# Shaping a nanobody against phosphoglycolate phosphatase

The target was a phosphoglycolate phosphatase from Bacillota bacteria. The binding site spanned helices, a short strand and neighbouring loops, offering a mix of nonpolar side chains, charges and accessible backbone.

Target sequence: MSKYKGIIFDLDGTLLDTLSDLANSVNEALESYSYPTHAKDAYRLKIGRGFRNLIEQSMPENTDPAIIDAGLQRFLAAYSENYNKETKPYEGIVSLLTALQQKGIALAVNSNKRDDYTHNLLRQLLPELDFIAVYGERHDVAKKPDPQAALKIAGLMKLEPQEIVYIGDSKTDMVTAHNAGMDSIGVLWGFRDEAELKQYHATYLVKRPQEIYDIIFPESE

Starting nanobody: QVQLVESGGGLVQPGGSLRLSCAASGFTFSRKAMGWFRQDPGKEREFVAALSWDGSETAYADSVKGRFTISRDNAKNTLYLQMNNPKPEDTAVYYCARGFTQAGDLIGQDYDYWGQGTQVTVSS

Predicted structure:
Amino acid sequence: MSKYKGIIFDLDGTLLDTLSDLANSVNEALESYSYPTHAKDAYRLKIGRGFRNLIEQSMPENTDPAIIDAGLQRFLAAYSENYNKETKPYEGIVSLLTALQQKGIALAVNSNKRDDYTHNLLRQLLPELDFIAVYGERHDVAKKPDPQAALKIAGLMKLEPQEIVYIGDSKTDMVTAHNAGMDSIGVLWGFRDEAELKQYHATYLVKRPQEIYDIIFPESE
Amino acid sequence: QVQLVESGGGLVQPGGSLRLSCAASGFTFSRKAMGWFRQDPGKEREFVAALSWDGSETAYADSVKGRFTISRDNAKNTLYLQMNNPKPEDTAVYYCARGFTQAGDLIGQDYDYWGQGTQVTVSS
């Protein structure tokens, strides 16, 4: 019997490789102001704290907040056209989620990505998965690393935090898990590196989605 | 192909009762939150009631609390709305809707499939 009966996943950099579509959309907004653009990989460090933060981190230092707000609107316009062009599940994610669901593990998503995009991407790219709950960024729930969404999900799963593992690719996810009283799995295929995940006390580190299954069902083949 | 087919609509007297049904097919009914919405011509669709996949969590619009009861029979893939003590203001086309998730945020959930609707008319 697994210790864990429920799993909460981050979206960007964990379930879905969203880097290219986000980077391209930010660079379109930056180009419209004649601001410097960035290489795609630079966005790995900028994603994770919501879209306004992403724009602020991408624009020149000391950019007027009003221009940041306007740039956010230009980014949203670009991203509304781009959000599903190159975005896809990481290799092994669909198989993992299917196997977990078939074994009765409750699945949920907790993301700082705007709620409508979170839902749209899951519906389009993971249509066969039945998540108990999906929380993107929304004004009635605090963003990560606040544990509010994770604790609401635990209530919906009817599980204690100790029966749930929180899975993500960044320090924000590790801190969220800690704040919620949950164990965590840091994934090494996402946006942030092993040193960050260790520094923020990931309970487990995994290189491939199959290793998550083995943590949930040790020696169960 | 997801299908949601409402039935049981019609004319009802104020203070009477009516039961709406929604037959679901093309998906695992027992793994989805479900809801009832209604719409008058020219107005936006209004939330009426919803419940989680197992029925343990429910939500109702304030205007129908205490009068309407949502329920489901997962063995028959059917959603119900029991309408007791209907008022003329309850006159509308009633729609069955499928939630994207199993539970949580029942009022504001992403309802991704809808039935064709059934007319309920409460005489004045």

All structures and outcomes here were computed, and none was checked by experiment. Residues are numbered sequentially along each chain, without an antibody numbering scheme.

The starting nanobody made most of its contacts through its CDR3 loop, where residues 100 to 103 lay along target residues 130 to 134. From CDR1, R31 and K32 formed salt bridges with target D130, while D54 in CDR2 paired with target K158. Each candidate was made from the best design so far, called the parent, and compared with it.

## CDR3 and the helix around target H119

The first candidate, F100Y/Q109Y, was a predicted improvement. The binder's F100 had rested against target H119, L122, R123 and V134. Tyrosine kept the ring, now against L122, R123, P127 and F131, and added a hydroxyl, gaining hydrogen bonds to the target backbone at L122 and L126.

Where Q109 had made no lasting contact, Y109 lay against target D115, D116 and H119, hydrogen bonded to D115, and reached R123 through its own backbone. Elsewhere, D110 lost a salt bridge to target R123, and Q102 lost a backbone hydrogen bond to target I132. Either tyrosine could have supplied the gain, and both were carried forward.

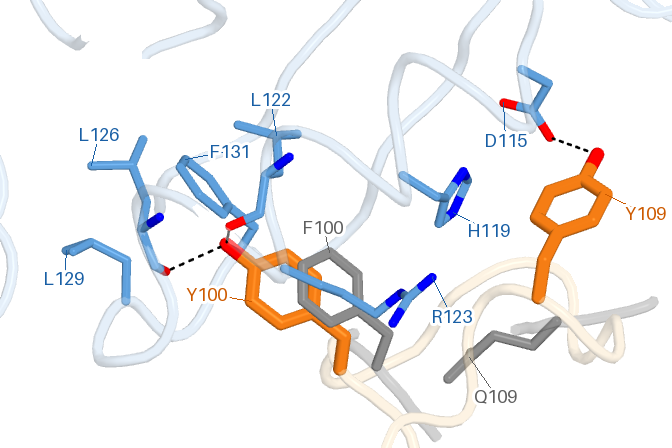
F100Y/Q109Y near target D115, H119, L122, R123 and L126, with old side chains in gray, new ones in orange and target residues in blue. In every panel, a dashed line is a polar contact in that particular model; the text goes by what most predictions agree on, which may be fewer bonds.

In predicted binding, the D110A variant was improved. Already without its salt bridge, the aspartate had simply leaned on target H119, which alanine only grazed. Meanwhile Y100 reached target V134, and Q102 regained its backbone bond to target I132. Removing an unpaired charge, or just some bulk, may have let the loop settle. This became the parent.

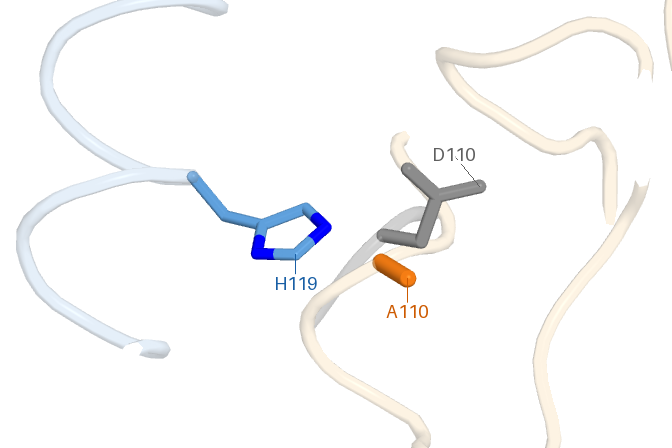
D110A beside target H119.

D105Y was predicted to bind more loosely than the parent. The binder's D105 had sat near the like charge of target D115, but also formed a salt bridge with R138. Tyrosine exchanged both for contact with target H119 and a hydrogen bond to the V134 backbone. The salt bridge was probably worth more than its replacements, and D105 stayed.

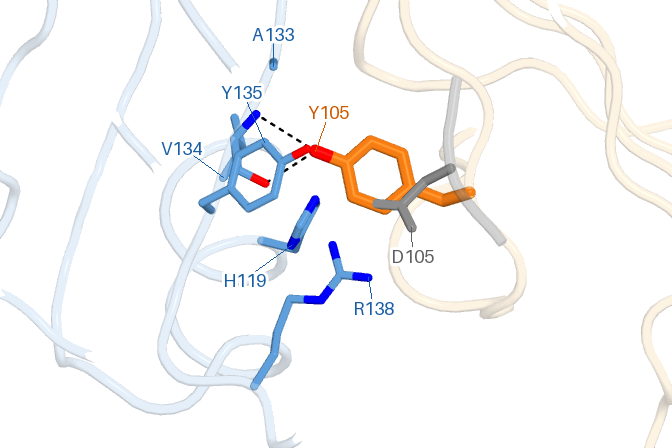
D105Y among target H119, V134, Y135 and R138.

For Y100D/Y109T, the model indicated impaired binding. D100 made a salt bridge with target R123 and a hydrogen bond to H119, but gave up the tyrosine's bonds to the backbone and its nonpolar neighbours. T109 kept the hydrogen bonds to target D115 and R123 while covering less of the helix. Elsewhere, I107 settled against target R138 and D54 lost its salt bridge. New polar contacts apparently could not replace the rings, and the parent stood.

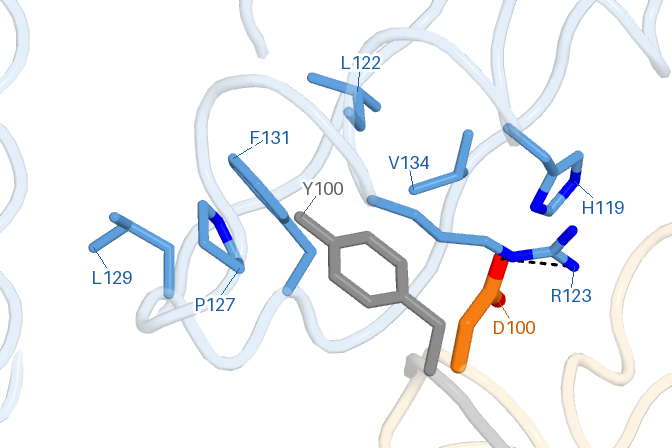
Y100D near target H119, L122, R123 and F131.

## The target strand and its flanking contacts

With R31G/D54S/T101I, predicted binding weakened sharply. The first two changes removed side chains that paired with target D130 and K158, and the third enlarged a residue lying against target A133 and V134. The model could not place this nanobody reliably, leaving no new contacts to interpret. Lost charge pairs and crowding were both plausible causes, and nothing was kept.

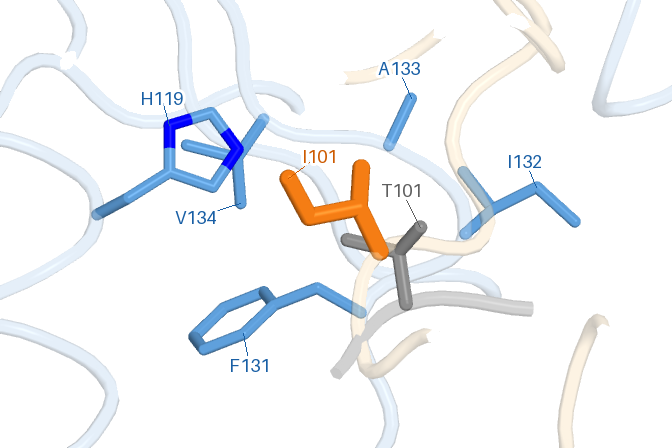
T101I, overlaid on the parent's pose, near target I132, A133 and V134.

In the model, I107W/Y109K left the nanobody far worse at binding. I107 had brushed target R138, whereas tryptophan found no stable partner. K109 retained only the bond from its backbone to target R123, losing the tyrosine's contacts with D115, D116 and H119. Despite those nearby acids, the lysine formed no salt bridge. A new hydrogen bond from Q102 to the target D130 backbone evidently did not compensate, and the pair was dropped.

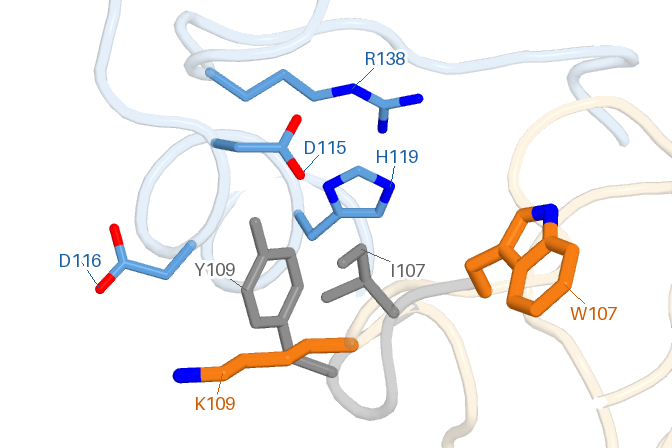
I107W/Y109K with target D115, D116, H119 and R138.

R31G/D54L/Q102D came out as a large predicted impairment, with no dependable binding geometry. Again the partners of target D130 and K158 at positions 31 and 54 were removed. Q102 had touched target D130 and I132 and paired its backbone with F131 and I132. An aspartate there might repel D130, but the three effects could not be separated. The parent was retained.

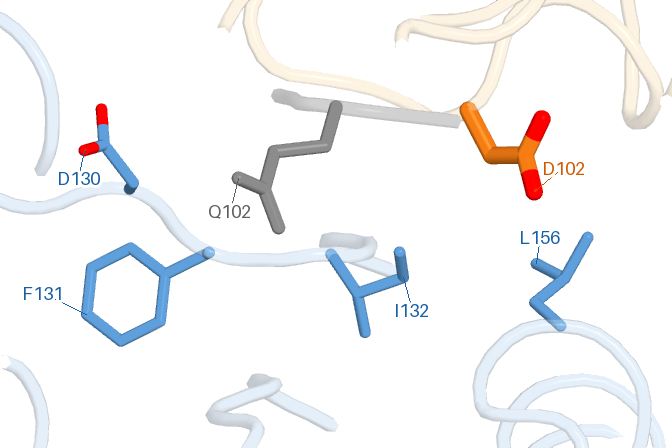
Q102D, overlaid on the parent's pose, near target D130, F131 and I132.

Computed binding for T101V/Y109M/A110D was severely impaired, and its placement was too uncertain to read. Valine removed a hydroxyl beside target A133 and V134, methionine removed the ring and hydroxyl that had engaged target D115, and aspartate undid the earlier gain beside target H119. Any of these could have contributed, and none was adopted.

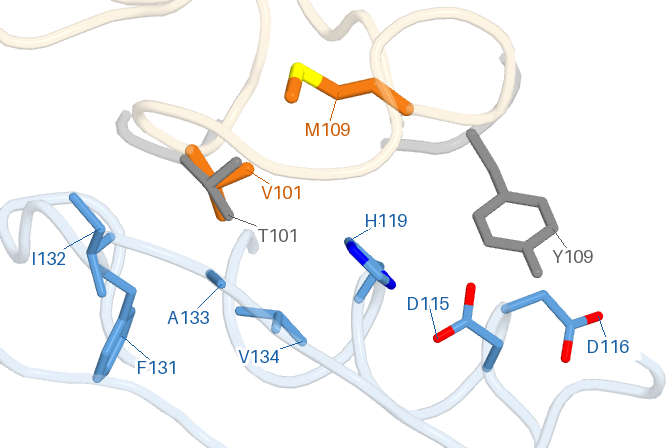
T101V and Y109M with target D115, H119, A133 and V134.

## CDR3 beside target H119, I132 and R138

A110V was expected to bind less tightly than the parent. Valine pressed against target H119 where alanine had hardly reached, and Q102 gained a bond to the target D130 backbone, but Y100 lost touch with target V134. Since alanine outperformed both valine and aspartate, the position seemed to suit a small side chain. A110 stayed.

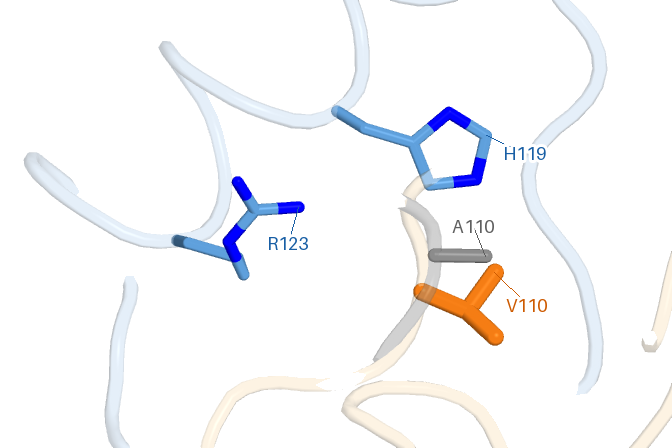
A110V beside target H119 and R123.

For S52N/A103S/I107Y, the model returned improved binding. A103 had nestled against target I132 and L156. Serine gave up that packing, but kept the backbone pairing with I132 and added a side-chain hydrogen bond to the same residue's backbone. Y107 lay against target R138, which isoleucine had only skimmed, and aromatic rings often suit arginine's flat charged group.

Position 52 had no stable contact before or after. Q102 traded its backbone bond with target I132 for a bond to the D130 backbone and packing against F131. The contacts pointed toward the CDR3 changes, though neither was tested alone. All three changes entered the new parent.

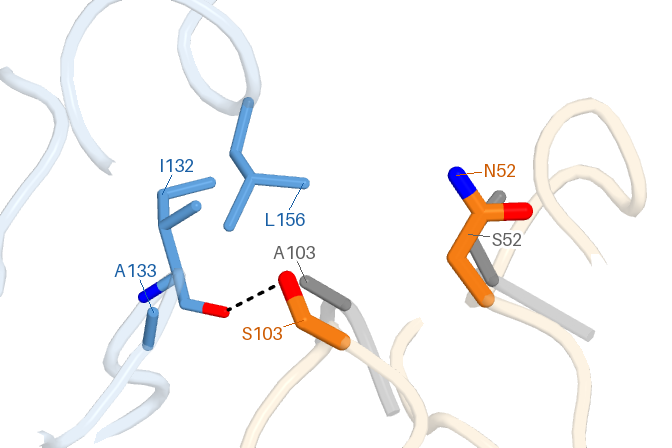
A103S and S52N with target I132, A133 and L156.

With S56Q/Q102R/S103F, modelled binding fell steeply. R102 gained a salt bridge with target D130, and F103 lay against target I132 and L156, but both positions lost their hydrogen bonds to the target backbone. Q56 lost serine's faint contact with target K158. Although T101 gained contact with target I132, the D54 salt bridge disappeared, as did some packing by Y100 and A110. The larger side chains may have pried the two backbones apart, and the candidate was set aside.

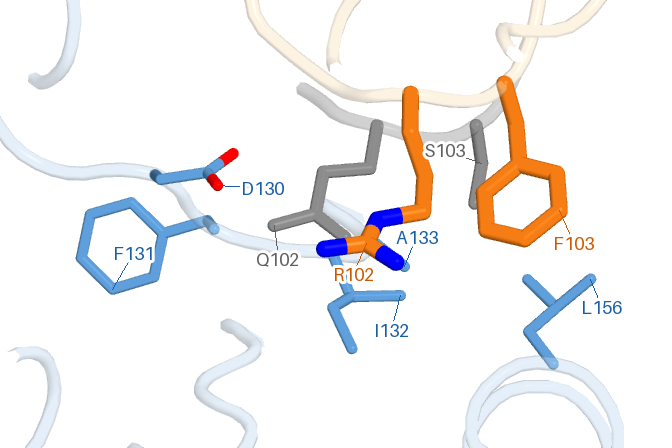
Q102R and S103F near target D130, F131, I132 and L156.

## CDR2 and the surface near target L156

In the model, W53S appeared to leave binding no better or worse. Neither side chain made lasting contact with the target, which fitted the result, although Q102 lost its packing against target F131. The parent kept W53.

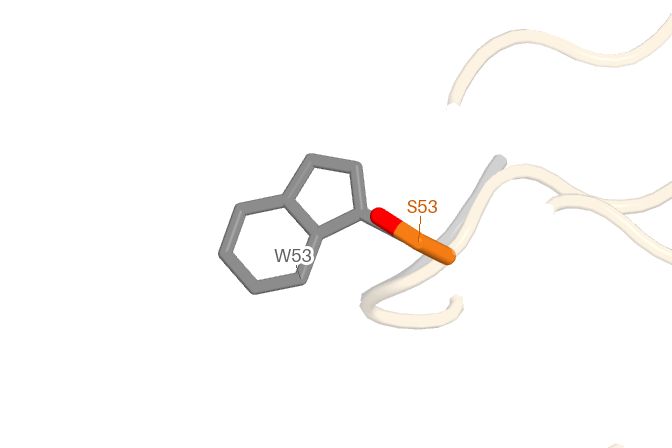
W53S, with no target residue close enough to be drawn.

S103Y/Y107D was a major predicted impairment and yielded no trustworthy pose. It put a large ring where serine had bonded to the target I132 backbone, and removed the ring that had rested on target R138. Crowding at 103 would also fit the earlier phenylalanine candidate, but neither substitution was isolated. Both changes were discarded.

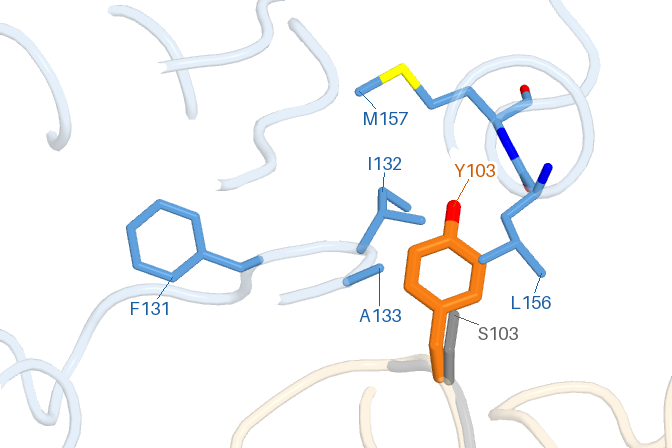
S103Y, overlaid on the parent's pose, near target I132, L156 and M157.

Predicted binding for E57N was essentially unchanged. The glutamate had no regular partner, asparagine only grazed target L156, and A110 lost its packing against target H119. Position 57 seemed peripheral, and the change was not kept.

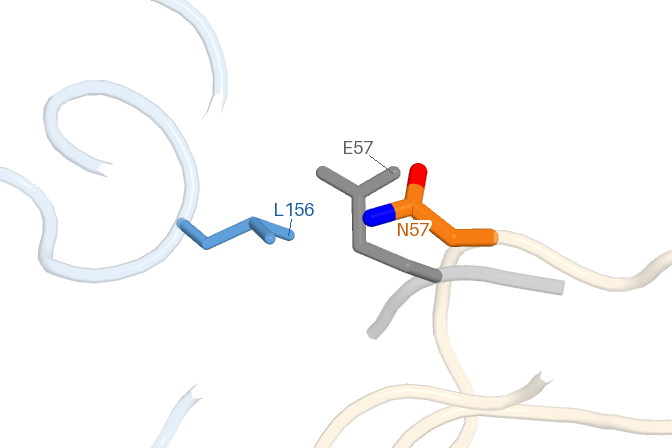
E57N beside target L156.

W53S/E57N was predicted to be on par with the parent. S53 still had no stable contact, N57 again brushed target L156, and Q102 lost its packing against target F131. Two neutral changes stayed neutral together, and the parent remained.

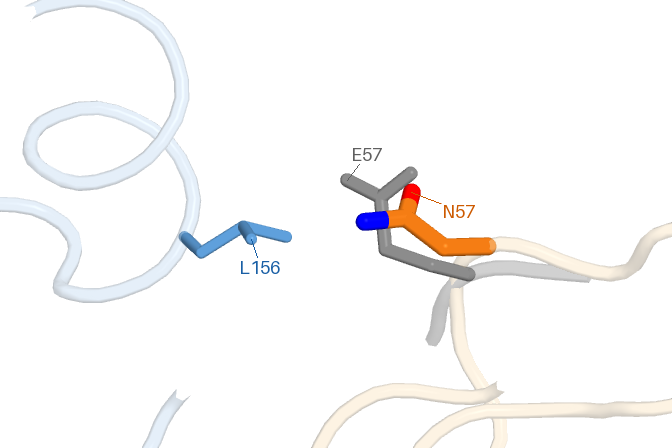
E57N in the W53S/E57N candidate, beside target L156.

## The interface as a whole

The best design was S52N/F100Y/A103S/I107Y/Q109Y/D110A. It had a confidently modelled interface and was predicted to bind far better than the starting nanobody.

Final sequence: QVQLVESGGGLVQPGGSLRLSCAASGFTFSRKAMGWFRQDPGKEREFVAALNWDGSETAYADSVKGRFTISRDNAKNTLYLQMNNPKPEDTAVYYCARGYTQSGDLYGYAYDYWGQGTQVTVSS

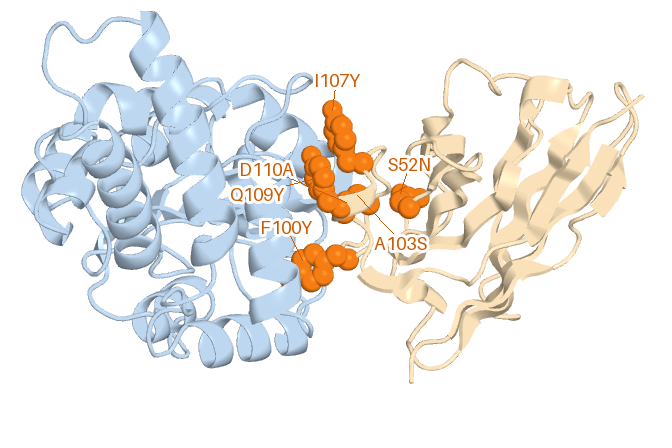
The final complex, with the target in pale blue, the binder in pale orange and side chains that differ from the start as orange spheres.

The predictions favored a CDR3 that combined aromatic packing with hydrogen bonds to the target backbone. On the binder, that meant tyrosine at 100 beside target L122 and F131, and tyrosine at 109 over target D115 to H119. Between them, T101, Q102 and a small S103 followed target residues 130 to 134. Target R138 was met by an acid at 105 and a tyrosine at 107, while alanine did best at 110. The binder's R31, K32 and D54 supplied flanking salt bridges to target D130 and K158, and its positions 53 and 57 tolerated the changes tried.

The predictions argued against trading the D105 salt bridge for a ring or enlarging residue 110. With less certainty, because the changes came in groups, they also disfavored bulk at 103, charge at 102, replacing the interface tyrosines and removing the flanking charge pairs.